# Fitting a helical minibinder to the loops of a DUF1877 protein

A site made mostly of loops poses a mixed chemical problem. Exposed backbone groups and charged side chains lie among prolines and aromatic rings, and a binder must cover the nonpolar surface without stranding polar groups away from water. Here that site belongs to a DUF1877 domain-containing protein from Actinacidiphila, and the binder is an 89-residue miniprotein that meets it with two helices.

Target sequence: MSIEFTMWRISPATYAQAVAAGELGPDHVAENLRVGKEWDVLARILADGPVPVPVTGPARAVAGGEVLPEDLPDYGGTRVLSPALVREVAAQLSALGDTDIEDRYRTLDFTGSYGARNGVHTRPVEQYVAAFREVRDFYAAAAEAGDAMAVWLG

Starting binder: NHNPNLNPKEQRIQDLTDEIYDLMEDRRVFAPTSAGYIDALLKRVADAGGDDLDALRKIAKKKEKIQERLEDFDRQIAKAKKKLAKVLA

A model of the two together, with the target as the first chain:
Amino acid sequence: MSIEFTMWRISPATYAQAVAAGELGPDHVAENLRVGKEWDVLARILADGPVPVPVTGPARAVAGGEVLPEDLPDYGGTRVLSPALVREVAAQLSALGDTDIEDRYRTLDFTGSYGARNGVHTRPVEQYVAAFREVRDFYAAAAEAGDAMAVWLG
Amino acid sequence: NHNPNLNPKEQRIQDLTDEIYDLMEDRRVFAPTSAGYIDALLKRVADAGGDDLDALRKIAKKKEKIQERLEDFDRQIAKAKKKLAKVLA
């Protein structure tokens, strides 16, 4: 079974409720996007190196957000990004182009990343550019709508 | 992963090798992300004063579940390695 990354656009009201309750409510019917096994190498590409702790910059699209303590714990649990953070991350993603992704794909060391073998990515550059565009566009749409985001691995 | 150019034994070797690799990769993600999750929860308790005993009890229970999942990964990996050793013998 592979580990994939899922993003859910959630309204500001749903975000506020999730933070207050510590969990995302059952059966939320928000628009979602699932990124395959590309997520960890992509996060390192977005960070332009190892993903820092605490995470900063556009890598927050994948590795950011505040943990929901009452939600399921799998692979770091559900994390939520506020509407303000979504806008910031969307702007940072929009500042990157395909060539930034391609250059980092070719030059970075991916030791320890999911989807890398012996420090080398296992997928062609086109898949990471496509994943970047999907993440960027999803965050841009969420930011335009004033939405927050919930993210998790699983 | 099915390669039609492989005979049945070769295909089984490939399948088991892929299974072992995938389990090890999943465990390699699970362990540090689970540790980070626990650290984030402990930080929330500390930031709120450190005396929420119910929250600390829930965190301890989550740590137990995480340990059980790690042990399950290890059992699955060992089982797949045993199967591969039999095929190679």

All structures and binding effects described here are computed predictions, not measurements. Edits are always in the binder, and each design is compared with its parent, the best design so far.

## 1. R69K

R69K leaves predicted affinity about the same and is not kept. On helix 2, arginine forms a salt bridge with target D74, which the shorter lysine only grazes. The bridge seems to contribute little in this setting.

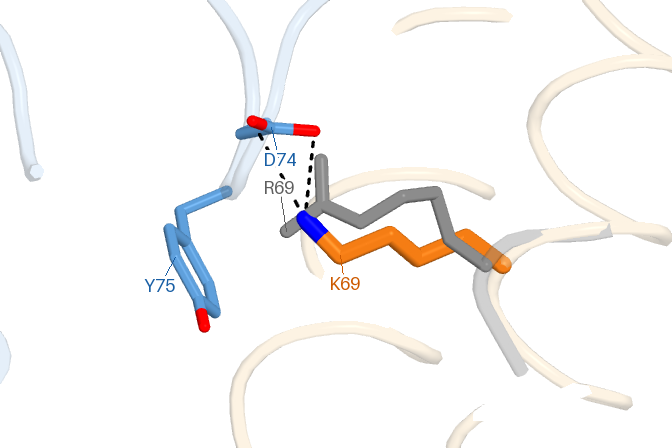
R69K beside target D74 and Y75, with the old side chain gray, the new one orange and target residues blue. Throughout, dashed lines are the polar contacts of just the one model drawn; only those that persist from model to model count as bonds in the text.

## 2. D26H

D26H is expected to enhance affinity, and this design becomes the parent. The helix 1 residue still rests against target I3 but trades a hydrogen bond to target Y114 for one to the backbone of target M1. Binder Y37 also gains backbone hydrogen bonds to target P69 and D71. A neutral imidazole may be easier to bury beside isoleucine than a carboxylate.

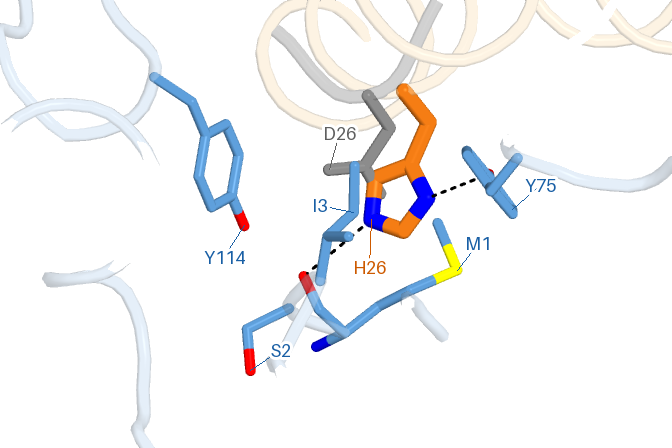
D26H among target M1, S2, I3, Y75 and Y114.

## 3. F30V+Y37F+R69N

F30V+Y37F+R69N is predicted to destabilize the complex and is dropped. V30 keeps target Y75 but loses D74, and N69 gives up the salt bridge. F37 still packs but, lacking a hydroxyl, cannot bond to the target backbone. Any of these losses could contribute.

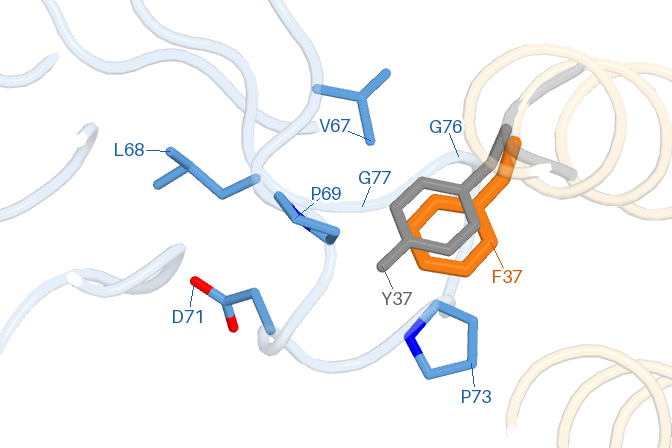
Y37F near target V67, P69, D71 and P73.

## 4. R69H

With R69H, expected affinity is essentially unchanged, so the parent stays. Histidine replaces the salt bridge to target D74 with a glancing contact, again suggesting that this bridge is dispensable.

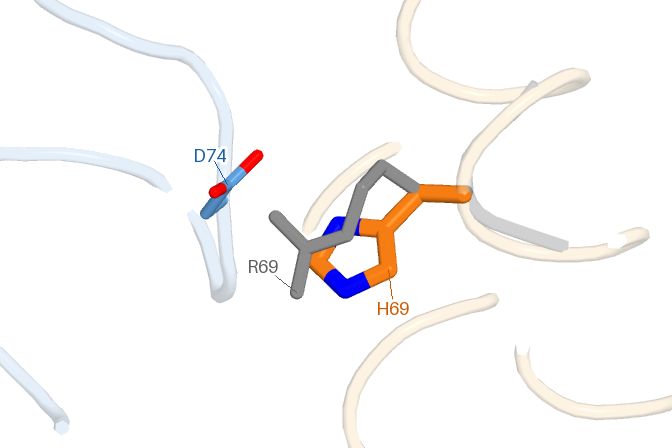
R69H next to target D74.

## 5. Y37L+R44E+R69H

Y37L+R44E+R69H is expected to reduce affinity sharply and is discarded. No reliable binding pose emerges. In the parent, Y37 packs and hydrogen-bonds along the target loop around P69, a proline that binder R44 also touches. Since R69H alone is tolerated, suspicion falls on the lost ring or the reversed charge.

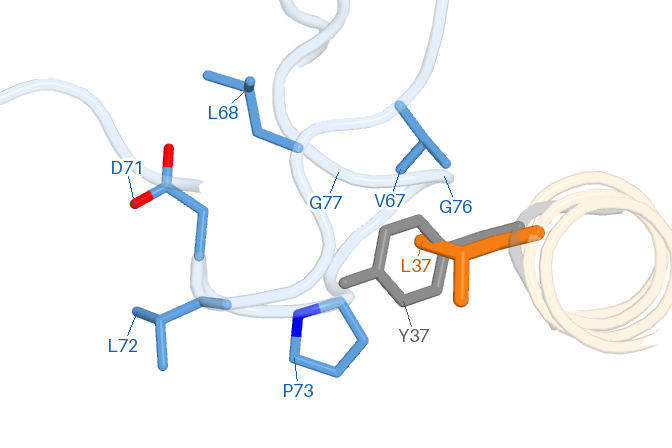
Y37L by target V67, L68, P73 and G76.

## 6. E25Y

E25Y is predicted to destabilize the complex severely, and the parent stands. Glutamate on helix 1 lies against target Y114. A bulky ring may not fit there, but the variant's placement is too uncertain to show a cause.

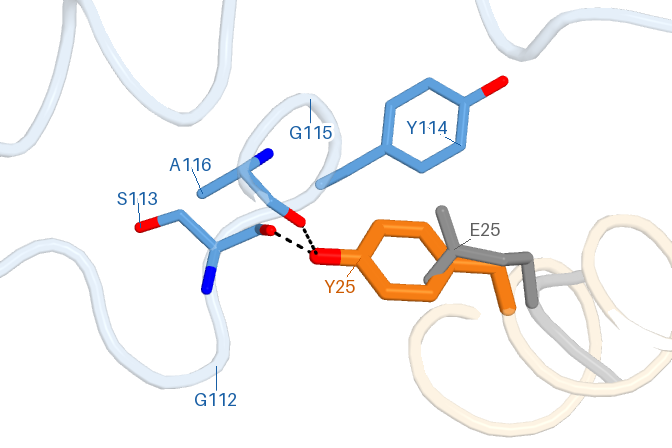
E25Y along target G112 through A116.

## 7. F30H+R69K+Q76K

F30H+R69K+Q76K is predicted to stabilize the complex, and all three edits carry forward. H30 preserves phenylalanine's packing against target D74 and Y75 and adds a hydrogen bond to the latter's backbone. K69 touches both residues and keeps the salt bridge, while position 76 makes no lasting contact before or after. A polar ring plausibly suits exposed backbone, though its contribution is not isolated.

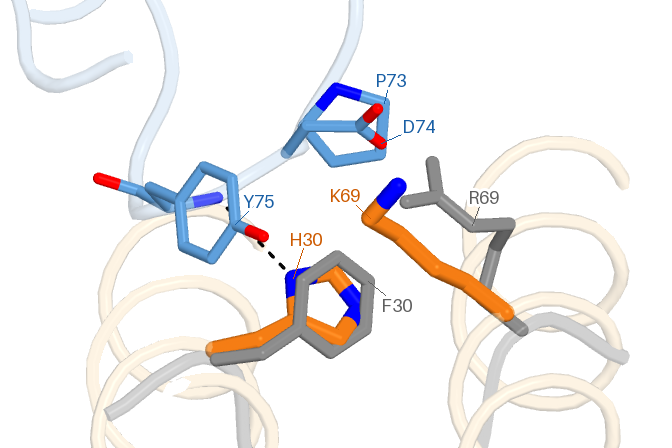
F30H and R69K with target P73, D74 and Y75.

## 8. Y21L+D47E+K62Q

Y21L+D47E+K62Q is expected to enhance affinity, giving a new parent. Leucine, like tyrosine, leans on target R117, and position 47 stays out of steady contact. On helix 2, Q62 retains lysine's hydrogen bonds to the backbone of target P69 and D71 and adds packing against the proline. Elsewhere, binder D22 gains a salt bridge to target R117.

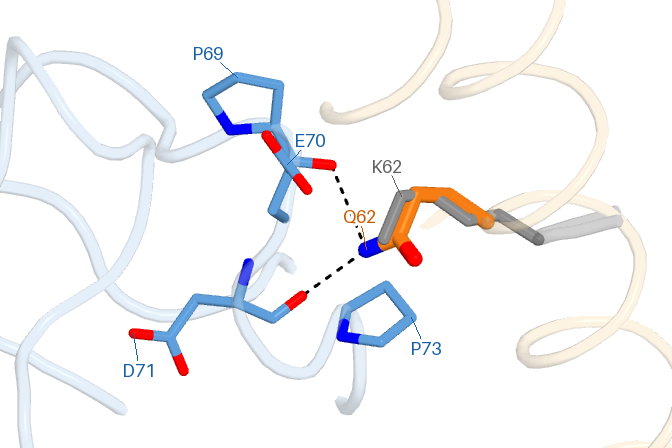
K62Q facing target P69, E70, D71 and P73.

## 9. Q62K

The reversal Q62K is expected to reduce affinity, so glutamine stays. Lysine keeps the backbone hydrogen bonds but loses the packing against target P69, and among other shifts binder D18 loses its bridge to target R117. This isolates a benefit of glutamine, perhaps because a neutral amide settles closer to the proline.

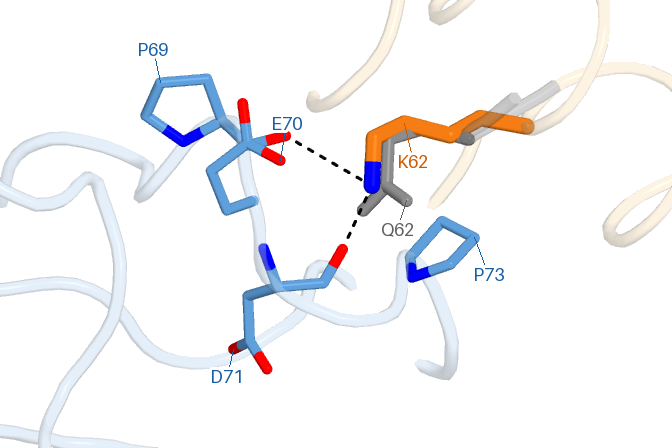
Q62K beside target P69, E70, D71 and P73.

## 10. H26A+Y37F+Q62E

For H26A+Y37F+Q62E, the prediction is a strongly destabilized complex with no dependable pose, and the edits are dropped. All three parent residues hydrogen-bond to target backbone. Alanine and phenylalanine side chains cannot, and glutamate exchanges a donor for negative charge near target E70 and D71, which may compound the loss.

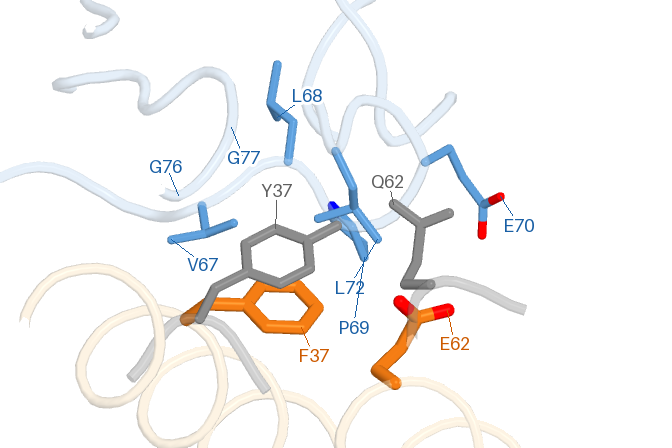
Y37F and Q62E near target V67, L68, P69 and E70.

## 11. E25N+H30F+K69L

E25N+H30F+K69L is expected to reduce affinity greatly and is set aside. The parent's E25 and H30 bond to the backbone of target G115 and Y75, respectively, and its K69 pairs with target D74. Disrupting these polar links is a possible cause, although the new contacts cannot be modelled reliably.

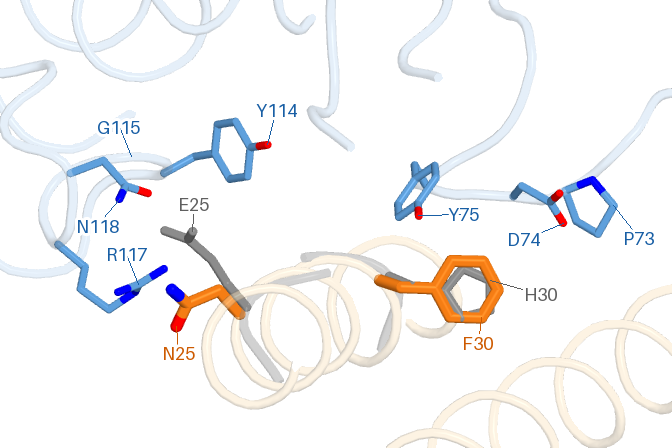
E25N and H30F, overlaid on the parent's pose, near target D74, Y75, Y114 and G115.

## 12. E25D+K58Q+K65Q

E25D+K58Q+K65Q is predicted to destabilize the complex and is not retained. The shorter D25 gains a salt bridge to target R117 but loses the backbone bond to target G115. Q58 forfeits the bridge to target E70, and Q65 only brushes target P73, where lysine packs. The new charge pair apparently does not repay these losses.

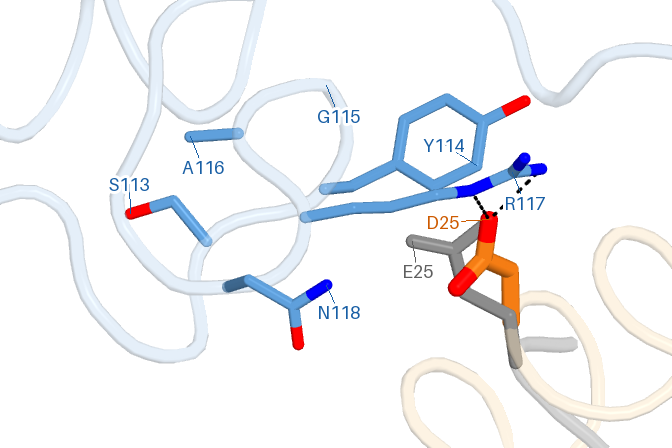
E25D along target S113 through N118.

## 13. D18E+E25M+Q62L

A large reduction in affinity is expected from D18E+E25M+Q62L, so the parent remains. E18 loses the bridge to target R117. M25 still covers target Y114 and L62 meets target P73, but both lose their backbone hydrogen bonds. Nonpolar contact seems a poor substitute for this set of polar interactions.

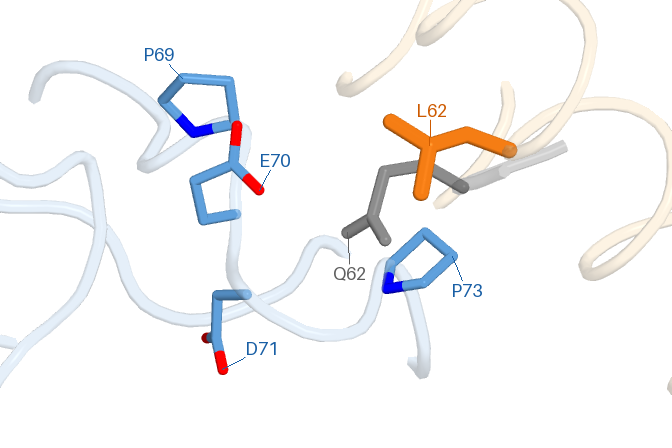
Q62L with target P69, E70, D71 and P73.

## 14. V29M+T33Q+S34L

V29M+T33Q+S34L is predicted to destabilize the complex greatly and is discarded. In the parent, V29 nestles among target I3, W39, Y75 and Y114, T33 bonds to the backbone of target Y75 and G76, and S34 skims the same loop. Three larger side chains may crowd this stretch of helix 1, but no trustworthy pose confirms it.

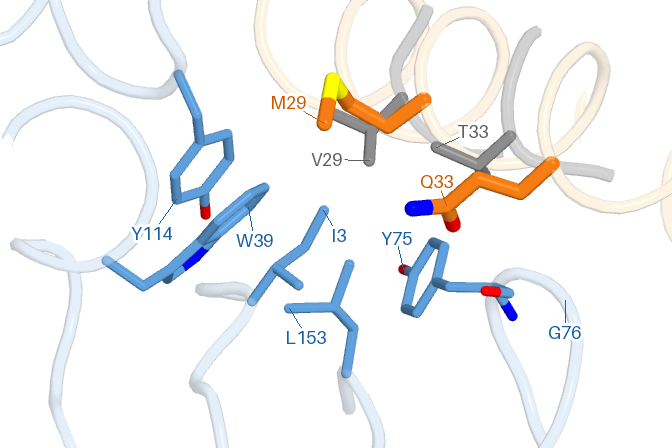
V29M and T33Q among target I3, W39, Y75, G76 and Y114.

## 15. E25R+A40V+R44M

Affinity is expected to fall steeply with E25R+A40V+R44M, which is not kept. The edits put positive charge near target R117, enlarge the alanine touching target V67, and remove a hydrogen bond donor to that valine's backbone. With the binding geometry unresolved, each is only a candidate cause.

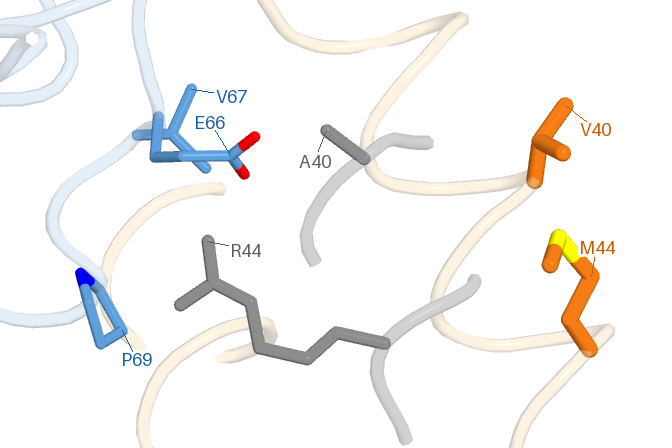
R44M and A40V, overlaid on the parent's pose, by target E66, V67 and P69.

## 16. Y37F+A40G+R44K

Y37F+A40G+R44K is expected to reduce affinity, and the parent holds. F37 loses the hydrogen bonds to the backbone of target L68 and P69, and G40 scarcely reaches target V67. K44 swaps its backbone bond for packing and a salt bridge to target E66, seemingly too little compensation.

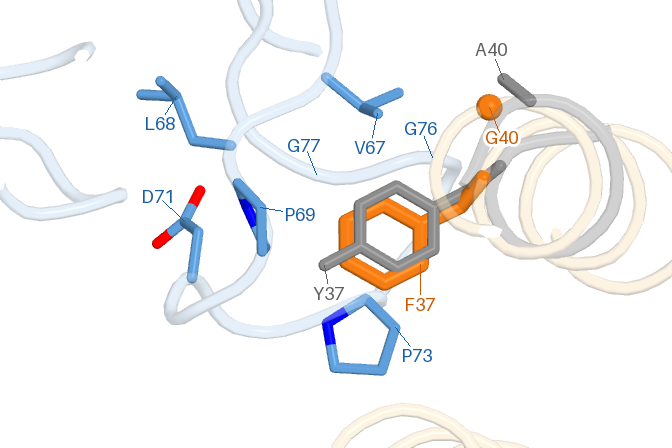
Y37F and A40G near target V67, L68, P69 and P73.

## 17. S34L+R44V+I66L

S34L+R44V+I66L is predicted to destabilize the complex severely and is dropped. Valine cannot reproduce arginine's hydrogen bond to target V67, and the other edits reshape side chains beside target P73. Both designs containing S34L lack a credible pose, which hints at crowding without isolating it.

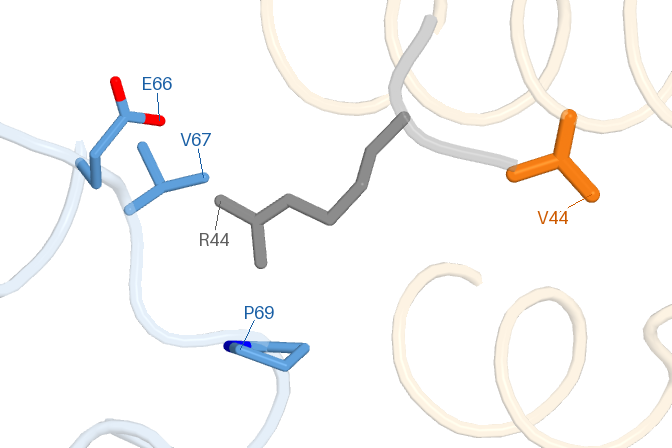
R44V, overlaid on the parent's pose, beside target E66, V67 and P69.

## The best design and what the target wants

Design 8 is the overall best, with predicted binding far better than the start. It carries Y21L+D26H+F30H+D47E+K62Q+R69K+Q76K.

Final binder: NHNPNLNPKEQRIQDLTDEILDLMEHRRVHAPTSAGYIDALLKRVAEAGGDDLDALRKIAKQKEKIQEKLEDFDRKIAKAKKKLAKVLA

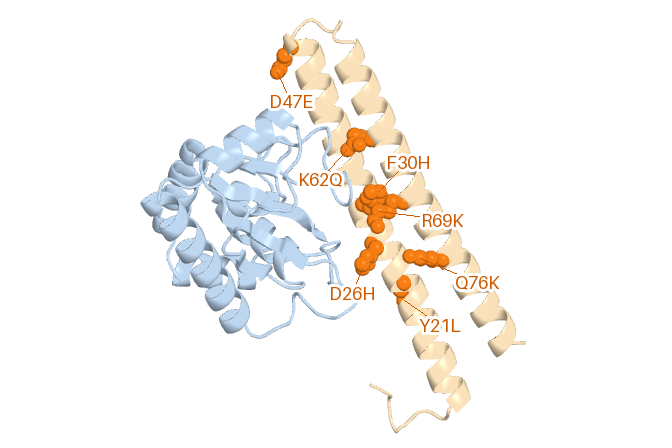
The final complex, with the target pale blue, the binder pale orange and side chains that differ from the start as orange spheres.

The predictions favor a compact nonpolar center, binder V29 against target I3, W39, Y75 and Y114, supported by side chains that both pack and hydrogen-bond to loop backbone. Binder E25, H26, H30, T33, Y37 and Q62 fill that role. Single edits support histidine over aspartate at 26, glutamine over lysine at 62 and glutamate over tyrosine at 25; the other preferences are inferred from combined edits.

Around the edge, the favored model pairs binder D18 and D22 with target R117, and binder K58 and K69 with target E70 and D74, though position 69 tolerates substitution in early parents. A small A40 and a hydrogen-bonding R44 on the binder meet target V67. The predictions disfavor added bulk around binder positions 29, 33 and 34, removal of the Y37 hydroxyl, and replacement of backbone-binding polar groups with purely nonpolar ones.